Scientist: A phenylalanine sits on a strand of our target, a thioredoxin-like fold domain-containing protein from Flavobacteriales, and a nanobody approaches it with CDR2 and CDR3. Both chains are numbered sequentially, without an antibody scheme.

The target is: MKNWLFLLFCLTFTFVQAQFDLKDFNQQFKQNSKPIFLYFSTDWCGVCKIQEKEIEKHPTIKSKLNTDFYYIKLNGESEEVIEFLDQKYQPNSQNKTHSFVTEFVPNKDIAFPLWIILDENLEVLGKFSGLIKKKNFEQLFIQIKKE

The starting nanobody is: QVQLVESGGGLVQAGDSLRLSCAASGRTSSIYAMAWFRQAPGKEREFVAAISWSIGFTYYADSVRGRFTISKDNAKNTVNLRMNSLKSEDTAIYYCAASGSDYLDLNNPTARWDYWGQGTQVTVSS

The two are predicted to dock like this:
Amino acid sequence: MKNWLFLLFCLTFTFVQAQFDLKDFNQQFKQNSKPIFLYFSTDWCGVCKIQEKEIEKHPTIKSKLNTDFYYIKLNGESEEVIEFLDQKYQPNSQNKTHSFVTEFVPNKDIAFPLWIILDENLEVLGKFSGLIKKKNFEQLFIQIKKE
Amino acid sequence: QVQLVESGGGLVQAGDSLRLSCAASGRTSSIYAMAWFRQAPGKEREFVAAISWSIGFTYYADSVRGRFTISKDNAKNTVNLRMNSLKSEDTAIYYCAASGSDYLDLNNPTARWDYWGQGTQVTVSS
Repeated sequence: MKNWLFLLFCLTFTFVQAQFDLKDFNQQFKQNSKPIFLYFSTDWCGVCKIQEKEIEKHPTIKSKLNTDFYYIKLNGESEEVIEFLDQKYQPNSQNKTHSFVTEFVPNKDIAFPLWIILDENLEVLGKFSGLIKKKNFEQLFIQIKKE
Repeated sequence: QVQLVESGGGLVQAGDSLRLSCAASGRTSSIYAMAWFRQAPGKEREFVAAISWSIGFTYYADSVRGRFTISKDNAKNTVNLRMNSLKSEDTAIYYCAASGSDYLDLNNPTARWDYWGQGTQVTVSS
């Protein structure tokens, strides 16, 4: 029981996306540049839970996010340093919102979930707050590829 | 200052199509999104559709999804609303709106619209 739970936790911990995904992402992006879906959530965000269920319910959407793009889930109120490519972003000592989030959206305008879409040259294609449904993803995937 | 002028409203029969247009003028370089809203008599103004200016991402109210199409023409600073399969429930004054914010709030699509047109009447008879 104890060893089995530790092994399961280690397997799920190796899947802990924020820390290890960013190191893998940084290397992968340099080898194969693709558009990026940055997804910011918080622990208190009910709509974020609905968003994540929406993605899980639709295998085509989940598959395209993970194969045609880089899909990066981050905590918008993280107290850790975020290293995105060759840049380090510090947590904000004076408010909860991480400085990486405020790189894209002024603090007064932030609502979660927050989506930032970057092209392969790191130019911002779009900024959205709220729930992106299946049909919205399908249109985004088409529009980004035509870009 | 940004000014918005709607056109294309009118009287049509249920099942017909209609195309609305909104021309933006003034400081149009500050526009990052445009939208259509509508207000039926005795009802609150409601969101219809929006389009982001750079990537052309579109978002629709559930009541019009599949029937209405929002599109843009960046060269003319216009946004259009193609309305197909019109119903009597679509009768309203249709308003064009624009935002100077560079993102869309999909949770609260009525928020963050800085500029508004005067409206154009659409009437759908049975």

Colleague: That is the target's F128. The nanobody's CDR3 pairs backbone to backbone with its neighbors K127 and S129, while CDR2 reaches the target helix carrying N136, Q139 and L140. Every structure and binding outcome here is a computer prediction, not a measurement. Each design is compared with the parent, the best so far.

Scientist: Take G56A, D102M and L104A. G56 grazes target Q139 and Q143, D102 grazes K127, and L104 pairs with the strand while resting on F128. What happens?

Colleague: Predicted affinity falls sharply, and no reliable pose emerges. Alanine would cover less of target F128, but the three mutations share the result.

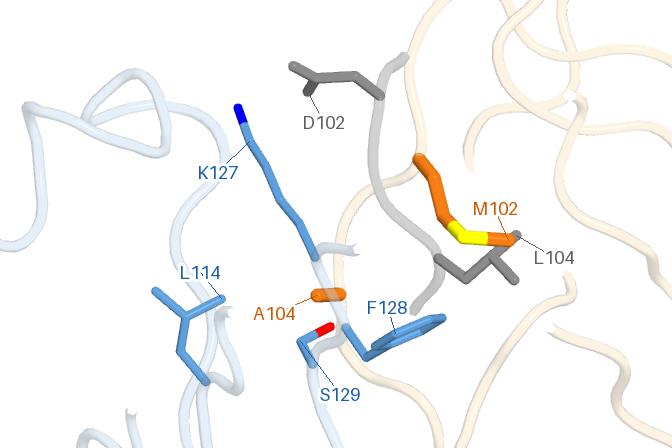
D102M and L104A, placed on the parent's pose near target K127, F128 and S129, with old side chains gray, new ones orange and target residues blue. Dashes in these pictures mark polar contacts in a single prediction; the discussion ignores those that don't recur across predictions.

Scientist: What about Y103W with L106Y? Y103 lies against target V105, D109, K127 and S129 and hydrogen-bonds to D109's backbone. L106 contacts S129 and G130, pairing with S129's backbone.

Colleague: The design underperforms badly in silico and has no dependable placement. Larger rings may crowd the paired strands, though either mutation could be responsible.

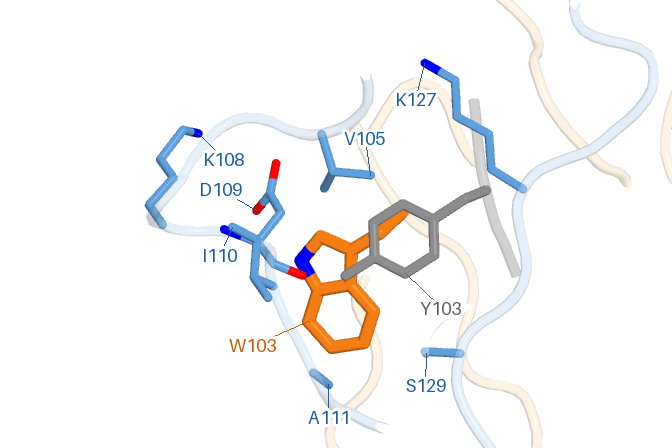
Y103W on the parent's pose, near target V105, D109 and K127.

Scientist: And F57E alone? That CDR2 ring rests on target F128, N136 and L140.

Colleague: It is predicted to be severely damaging, leaving the pose uncertain. Glutamate probably pays heavily for giving up water beside greasy target side chains, and cannot cover them as a ring does.

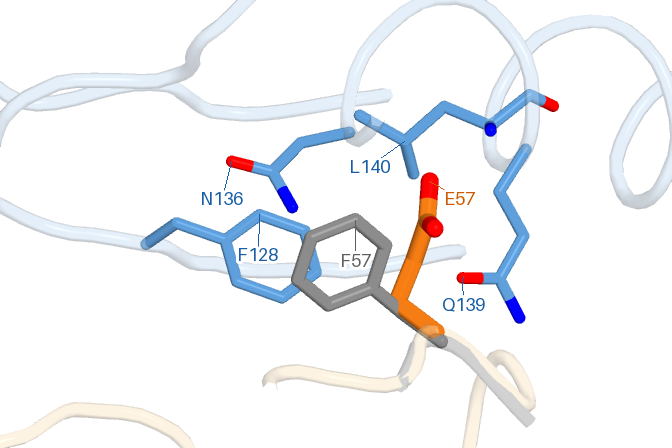
F57E on the parent's pose, among target F128, N136 and L140.

Scientist: Consider S54L, D102Y and L104D. S54 hydrogen-bonds to the backbone of target L125, D102 skims K127, and L104 sits on F128 within the strand pairing.

Colleague: This ranks lower, with no trustworthy pose. Losing serine's hydroxyl or putting a charge against target F128 could each contribute.

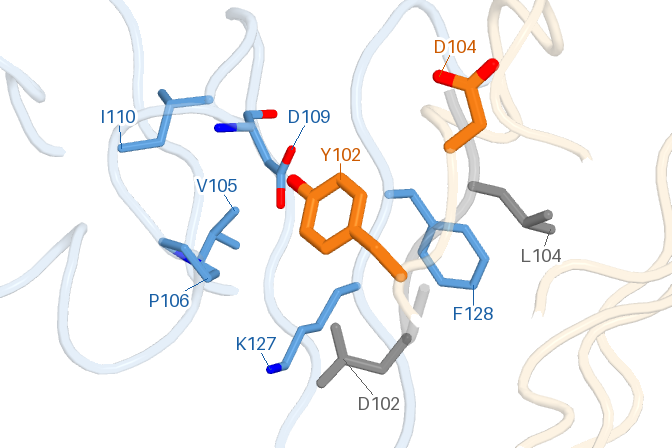
D102Y and L104D on the parent's pose, near target D109, K127 and F128.

Scientist: How does Y103L fare? It removes the tyrosine that touches target V105, K127 and S129 and bonds to D109's backbone.

Colleague: Predicted affinity rises greatly, and this becomes the parent. L103 contacts target D109, K127 and F128, and the pose shifts. The binder's F57 leaves N136 and picks up L125, Q143 and I144, while T58 lets go of Q139. A smaller hydrophobic side chain may let CDR3 settle better against the strand, outweighing the lost hydrogen bond.

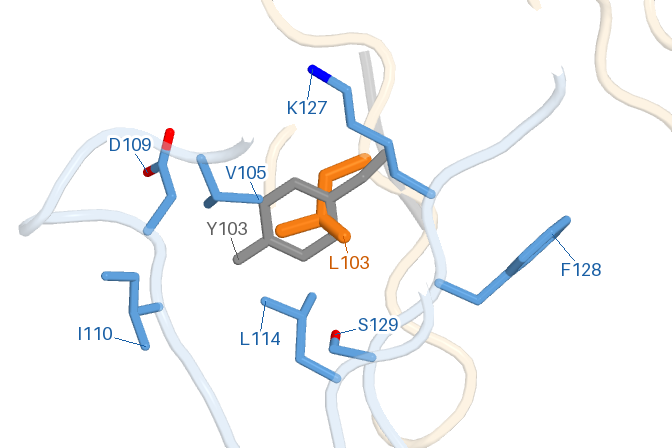
Y103L beside target D109, K127 and F128.

Scientist: Suppose L103F replaces that leucine, now lying against target D109, K127 and F128.

Colleague: That gives a poorer predicted binder. The ring keeps target K127 and F128, exchanging D109 for V105, L114 and S129, but the binder's Y59 comes off F128 and L140. Both phenylalanine and tyrosine trail leucine, which suggests that fit matters more here than reach.

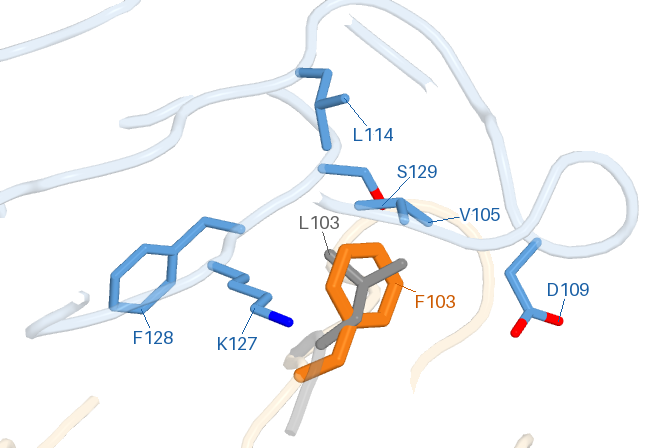
L103F among target V105, L114, K127 and F128.

Scientist: What of G56N and D105N? G56 only brushes target Q143, and D105 only brushes S129.

Colleague: They are predicted to be tolerated, ranking about level, so the parent stays. Both asparagines remain marginal contacts, which may explain the indifference. The binder's S54 bonds to target L125's backbone, and F57 moves from L125, Q143 and I144 to N136 and Q139.

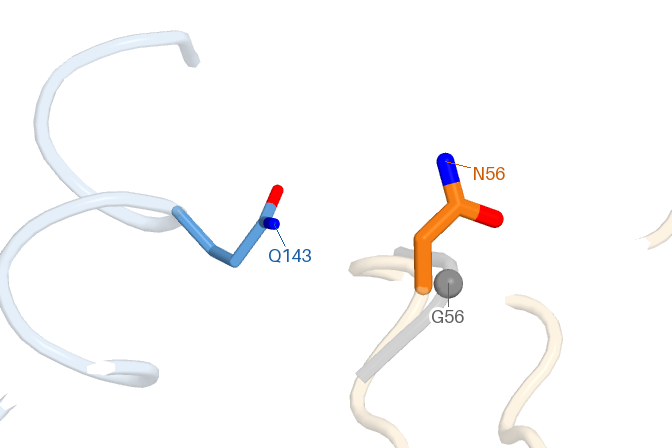
G56N near target Q143, with the parent placed on the new pose.

Scientist: Now G56Y, F57T and Y59D. G56 is near target Q143, and F57 covers L125, L140, Q143 and I144. Y59 lies on F128, N136, Q139 and L140, hydrogen-bonding to N136.

Colleague: The design ranks much lower. Y56 hardly engages, T57 merely grazes target Q139 and L140, and D59 retains only the N136 bond. The binder's I55 and T58 gain hydrogen bonds to L125 and Q139, although T58 loses one to Q143. Such bonds apparently cannot replace the surface two rings buried.

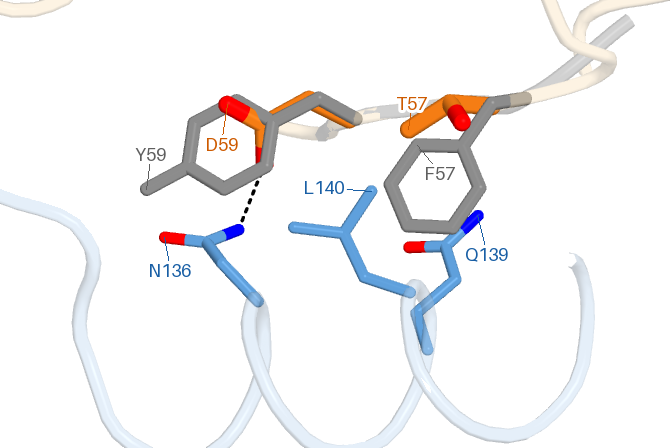
F57T and Y59D near target N136, Q139 and L140, with the parent placed on the new pose.

Scientist: In CDR3, take D102G, L103I and L104D. D102 now forms a salt bridge with target K127, L103 contacts D109, K127 and F128, and L104 pairs with the strand over F128.

Colleague: Predicted affinity drops steeply, and the pose is unresolved. The bridging charge goes, branching moves nearer the backbone, and an acid faces target F128. Any of these might matter.

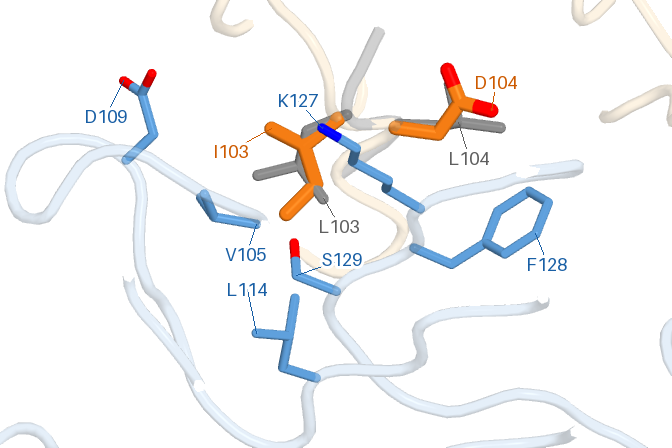
L103I and L104D near target D109, K127 and F128.

Scientist: What about Y59S, L106V and R112Y? Y59 spans target F128 and the helix, L106 touches F128 and I132 while pairing with S129, and R112 makes a salt bridge and hydrogen bond with D109.

Colleague: Together they are predicted to be very damaging, with no credible placement. Two packing side chains shrink and a charge pair disappears, so the cause cannot be narrowed down.

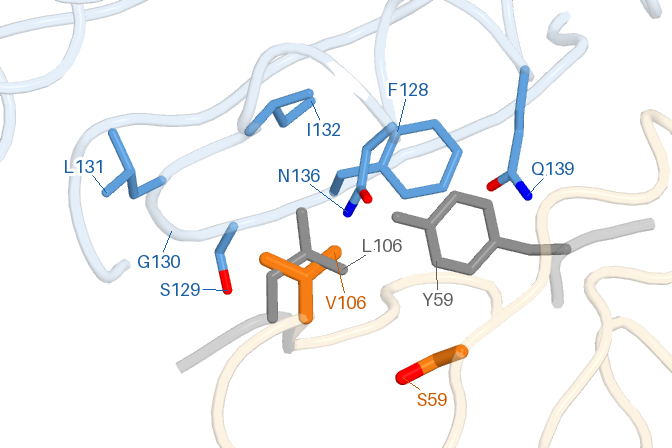
L106V and Y59S near target F128, I132 and N136.

Scientist: And S52L with L104F? S52 has no consistent target contact, while L104 rests on target F128 and pairs with K127 and S129.

Colleague: This outperforms the parent in silico and replaces it. L52 reaches target F128, and F104 preserves both the packing and the backbone pairing. The binder's F57 trades L125, Q143 and I144 for N136 and Q139, and T58's backbone bonds to Q139. Enclosing F128 more fully is a plausible reason, though neither mutation appears alone.

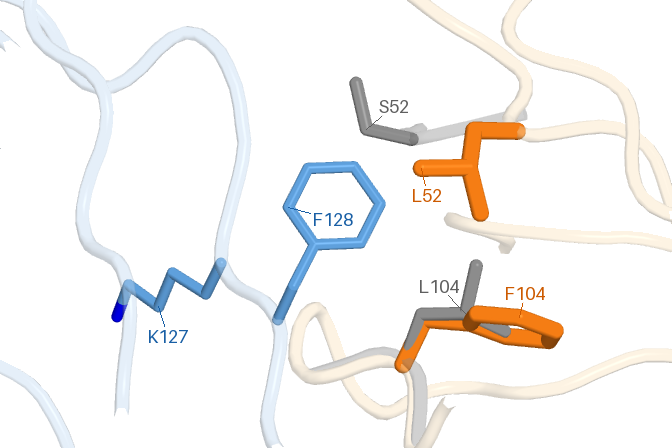
L104F and S52L around target K127 and F128.

Scientist: How do D102F and L103T do? They replace the salt bridge to target K127 and the leucine against D109, K127 and F128.

Colleague: They make a far poorer predicted binder. F102 contacts target P106 instead, and T103 touches V105, K127 and F128. The binder's Y32 gains a bond to K127's backbone, but F57 loses N136 and L106 loses G130. The missing charge and the smaller, more polar threonine probably both cost something.

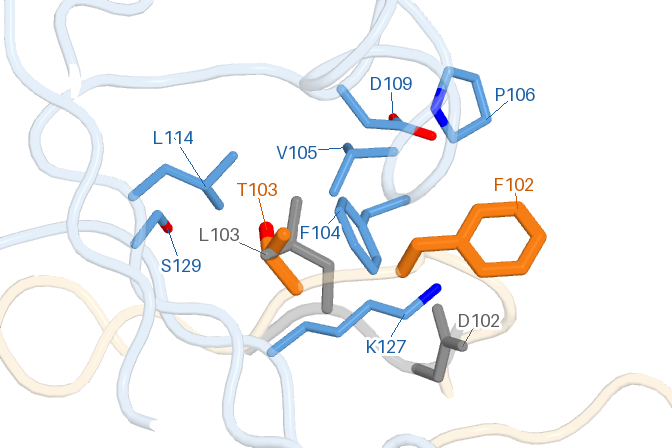
L103T and D102F near target V105, P106 and K127.

Scientist: Consider F57Y and R112H. F57 lies on target F128, N136, Q139 and L140, and R112 holds D109 through a salt bridge and a backbone hydrogen bond.

Colleague: The design underperforms by a wide margin in silico. Y57 keeps those contacts and adds a hydrogen bond to target N136, and the binder's D102 gains a salt bridge to K108. However, H112 makes no lasting contact, and L103 also leaves D109. That makes losing the long, charged arginine the likelier cause, without clearing the tyrosine.

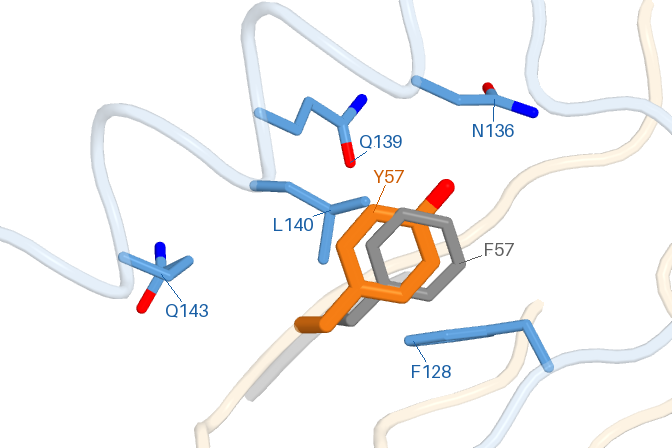
F57Y among target F128, N136, Q139 and L140.

Scientist: What happens with D102H, L106P and N107G? D102 bridges to target K127, L106 covers F128, G130 and I132 while pairing with S129, and N107 bonds to L131's backbone.

Colleague: Predicted affinity falls a long way. H102 and P106 make only glancing contacts, and G107 none that persist. The binder's F104 loses its backbone bond to target K127, L103 leaves D109, and T58 loses its backbone bond to Q139, despite new bonds from Y32, S54 and I55. Proline lacks a backbone NH, so it may disrupt the strand pairing.

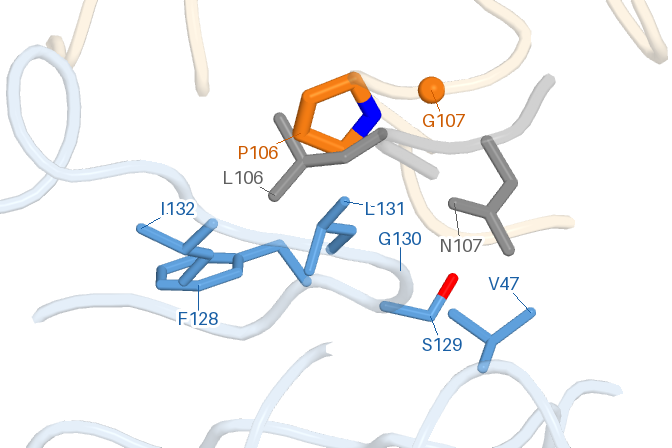
L106P and N107G near target S129, G130, L131 and I132.

Scientist: And D102G by itself, removing the aspartate that lies against target K127 and pairs with its charge?

Colleague: It ranks lower. G102 scarcely reaches target K127, though the binder's L103 adds contact with S129. This isolated mutation suggests the salt bridge is useful, although glycine's flexibility could also loosen the loop.

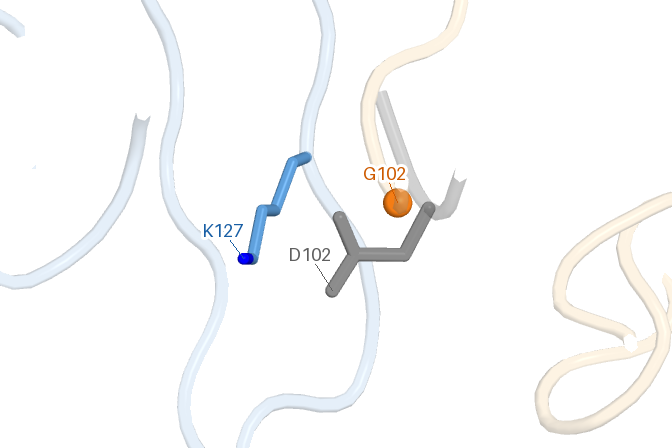
D102G beside target K127.

Scientist: Take A33I, N107G and T110S. A33, in CDR1, and T110 have no stable target contacts, while N107 bonds to the backbone of target L131.

Colleague: The combination is predicted to be advantageous and becomes the parent. I33 and S110 stay off the target, and G107 just brushes S129. The binder's S54 regains its bond to L125's backbone, while R112 packs less against D109. The contacts don't explain the gain, which might come from loop shape.

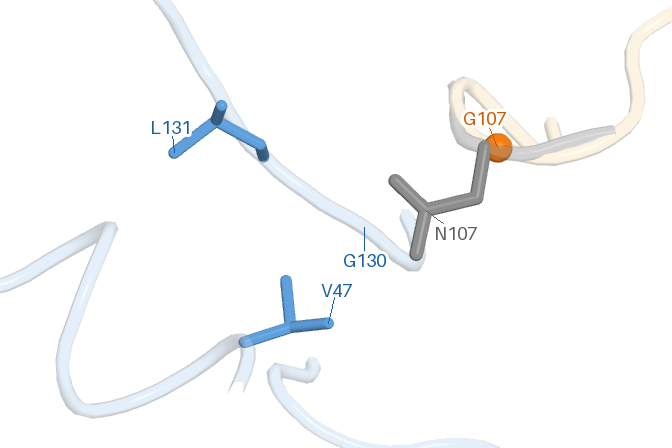
N107G near target V47, G130 and L131.

Scientist: What of F57K, D102I and D105W? F57 spans target F128 and the helix, D102 bridges to K127, and D105 hydrogen-bonds to S129.

Colleague: This is a much poorer predicted binder, without a convincing pose. Lysine brings charge to a hydrophobic patch, echoing F57E, while both aspartates lose their polar groups. All three may contribute.

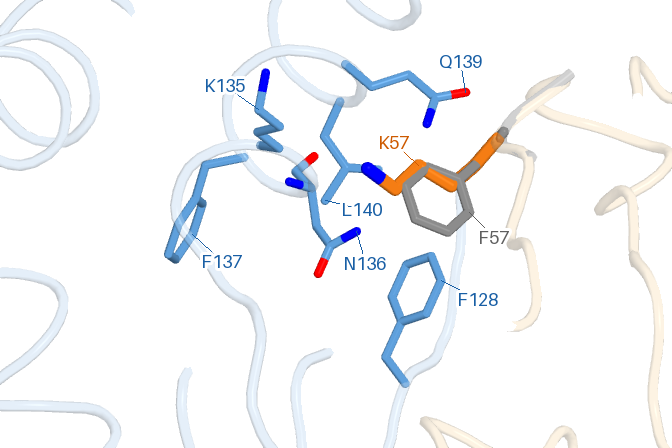
F57K on the parent's pose, near target F128, N136 and L140.

Scientist: And F57Y, Y59F and L103D? F57 rests on target F128, N136, Q139 and L140, Y59 now only skims N136, and L103 contacts D109, K127 and F128.

Colleague: It ranks far lower, and the placement is unreliable. I suspect D103, which would put an acid beside target D109 and F128, but the ring mutations cannot be excluded.

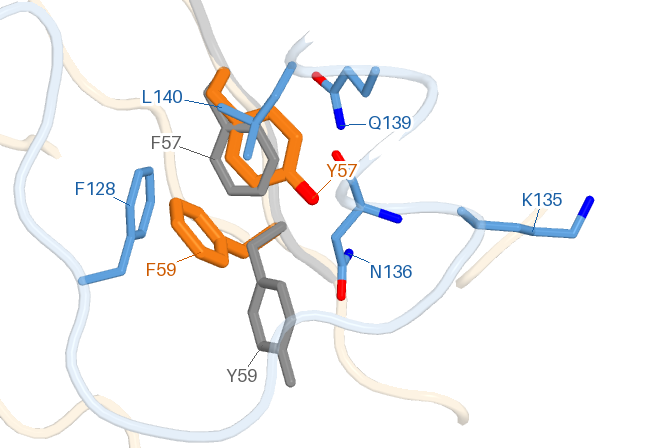
F57Y and Y59F on the parent's pose, near target F128, N136 and L140.

Scientist: Which design comes out best overall?

Colleague: The one carrying A33I, S52L, Y103L, L104F, N107G and T110S. It far outperforms the start in silico, with a confidently predicted interface.

Its sequence is: QVQLVESGGGLVQAGDSLRLSCAASGRTSSIYIMAWFRQAPGKEREFVAAILWSIGFTYYADSVRGRFTISKDNAKNTVNLRMNSLKSEDTAIYYCAASGSDLFDLGNPSARWDYWGQGTQVTVSS

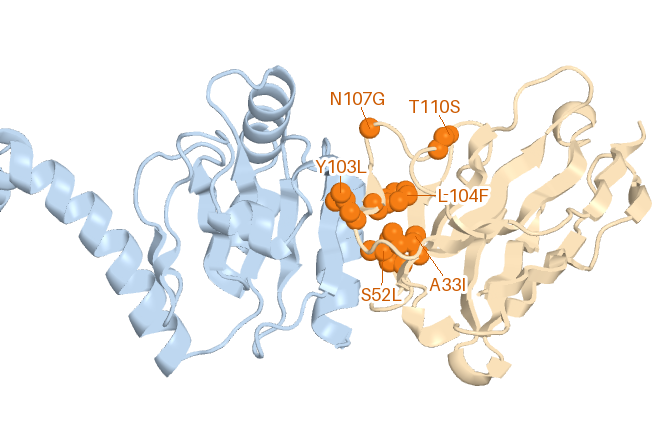
The whole final complex, with the target pale blue, the binder pale orange and side chains differing from the start as orange spheres.

Scientist: So what does this target want from a binder?

Colleague: The predictions favor hydrophobic side chains around target F128, supplied by the binder's L52, F57, L103, F104 and L106. Leucine does best among the residues tried at 103, and F57 also covers the helix at L140. The backbones of F104 and L106 pair with the target's K127–S129 strand. Around that core, the binder's D102 complements K127, R112 appears useful against D109, and S54, T58 and D105 hydrogen-bond to L125, Q139 and S129.

The predictions argue against an acid at binder position 57, aromatic rings at 103 and glycine at 102. On evidence from combined mutations only, they also discourage lysine at 57, acids at 103 or 104, proline at 106 and replacing R112.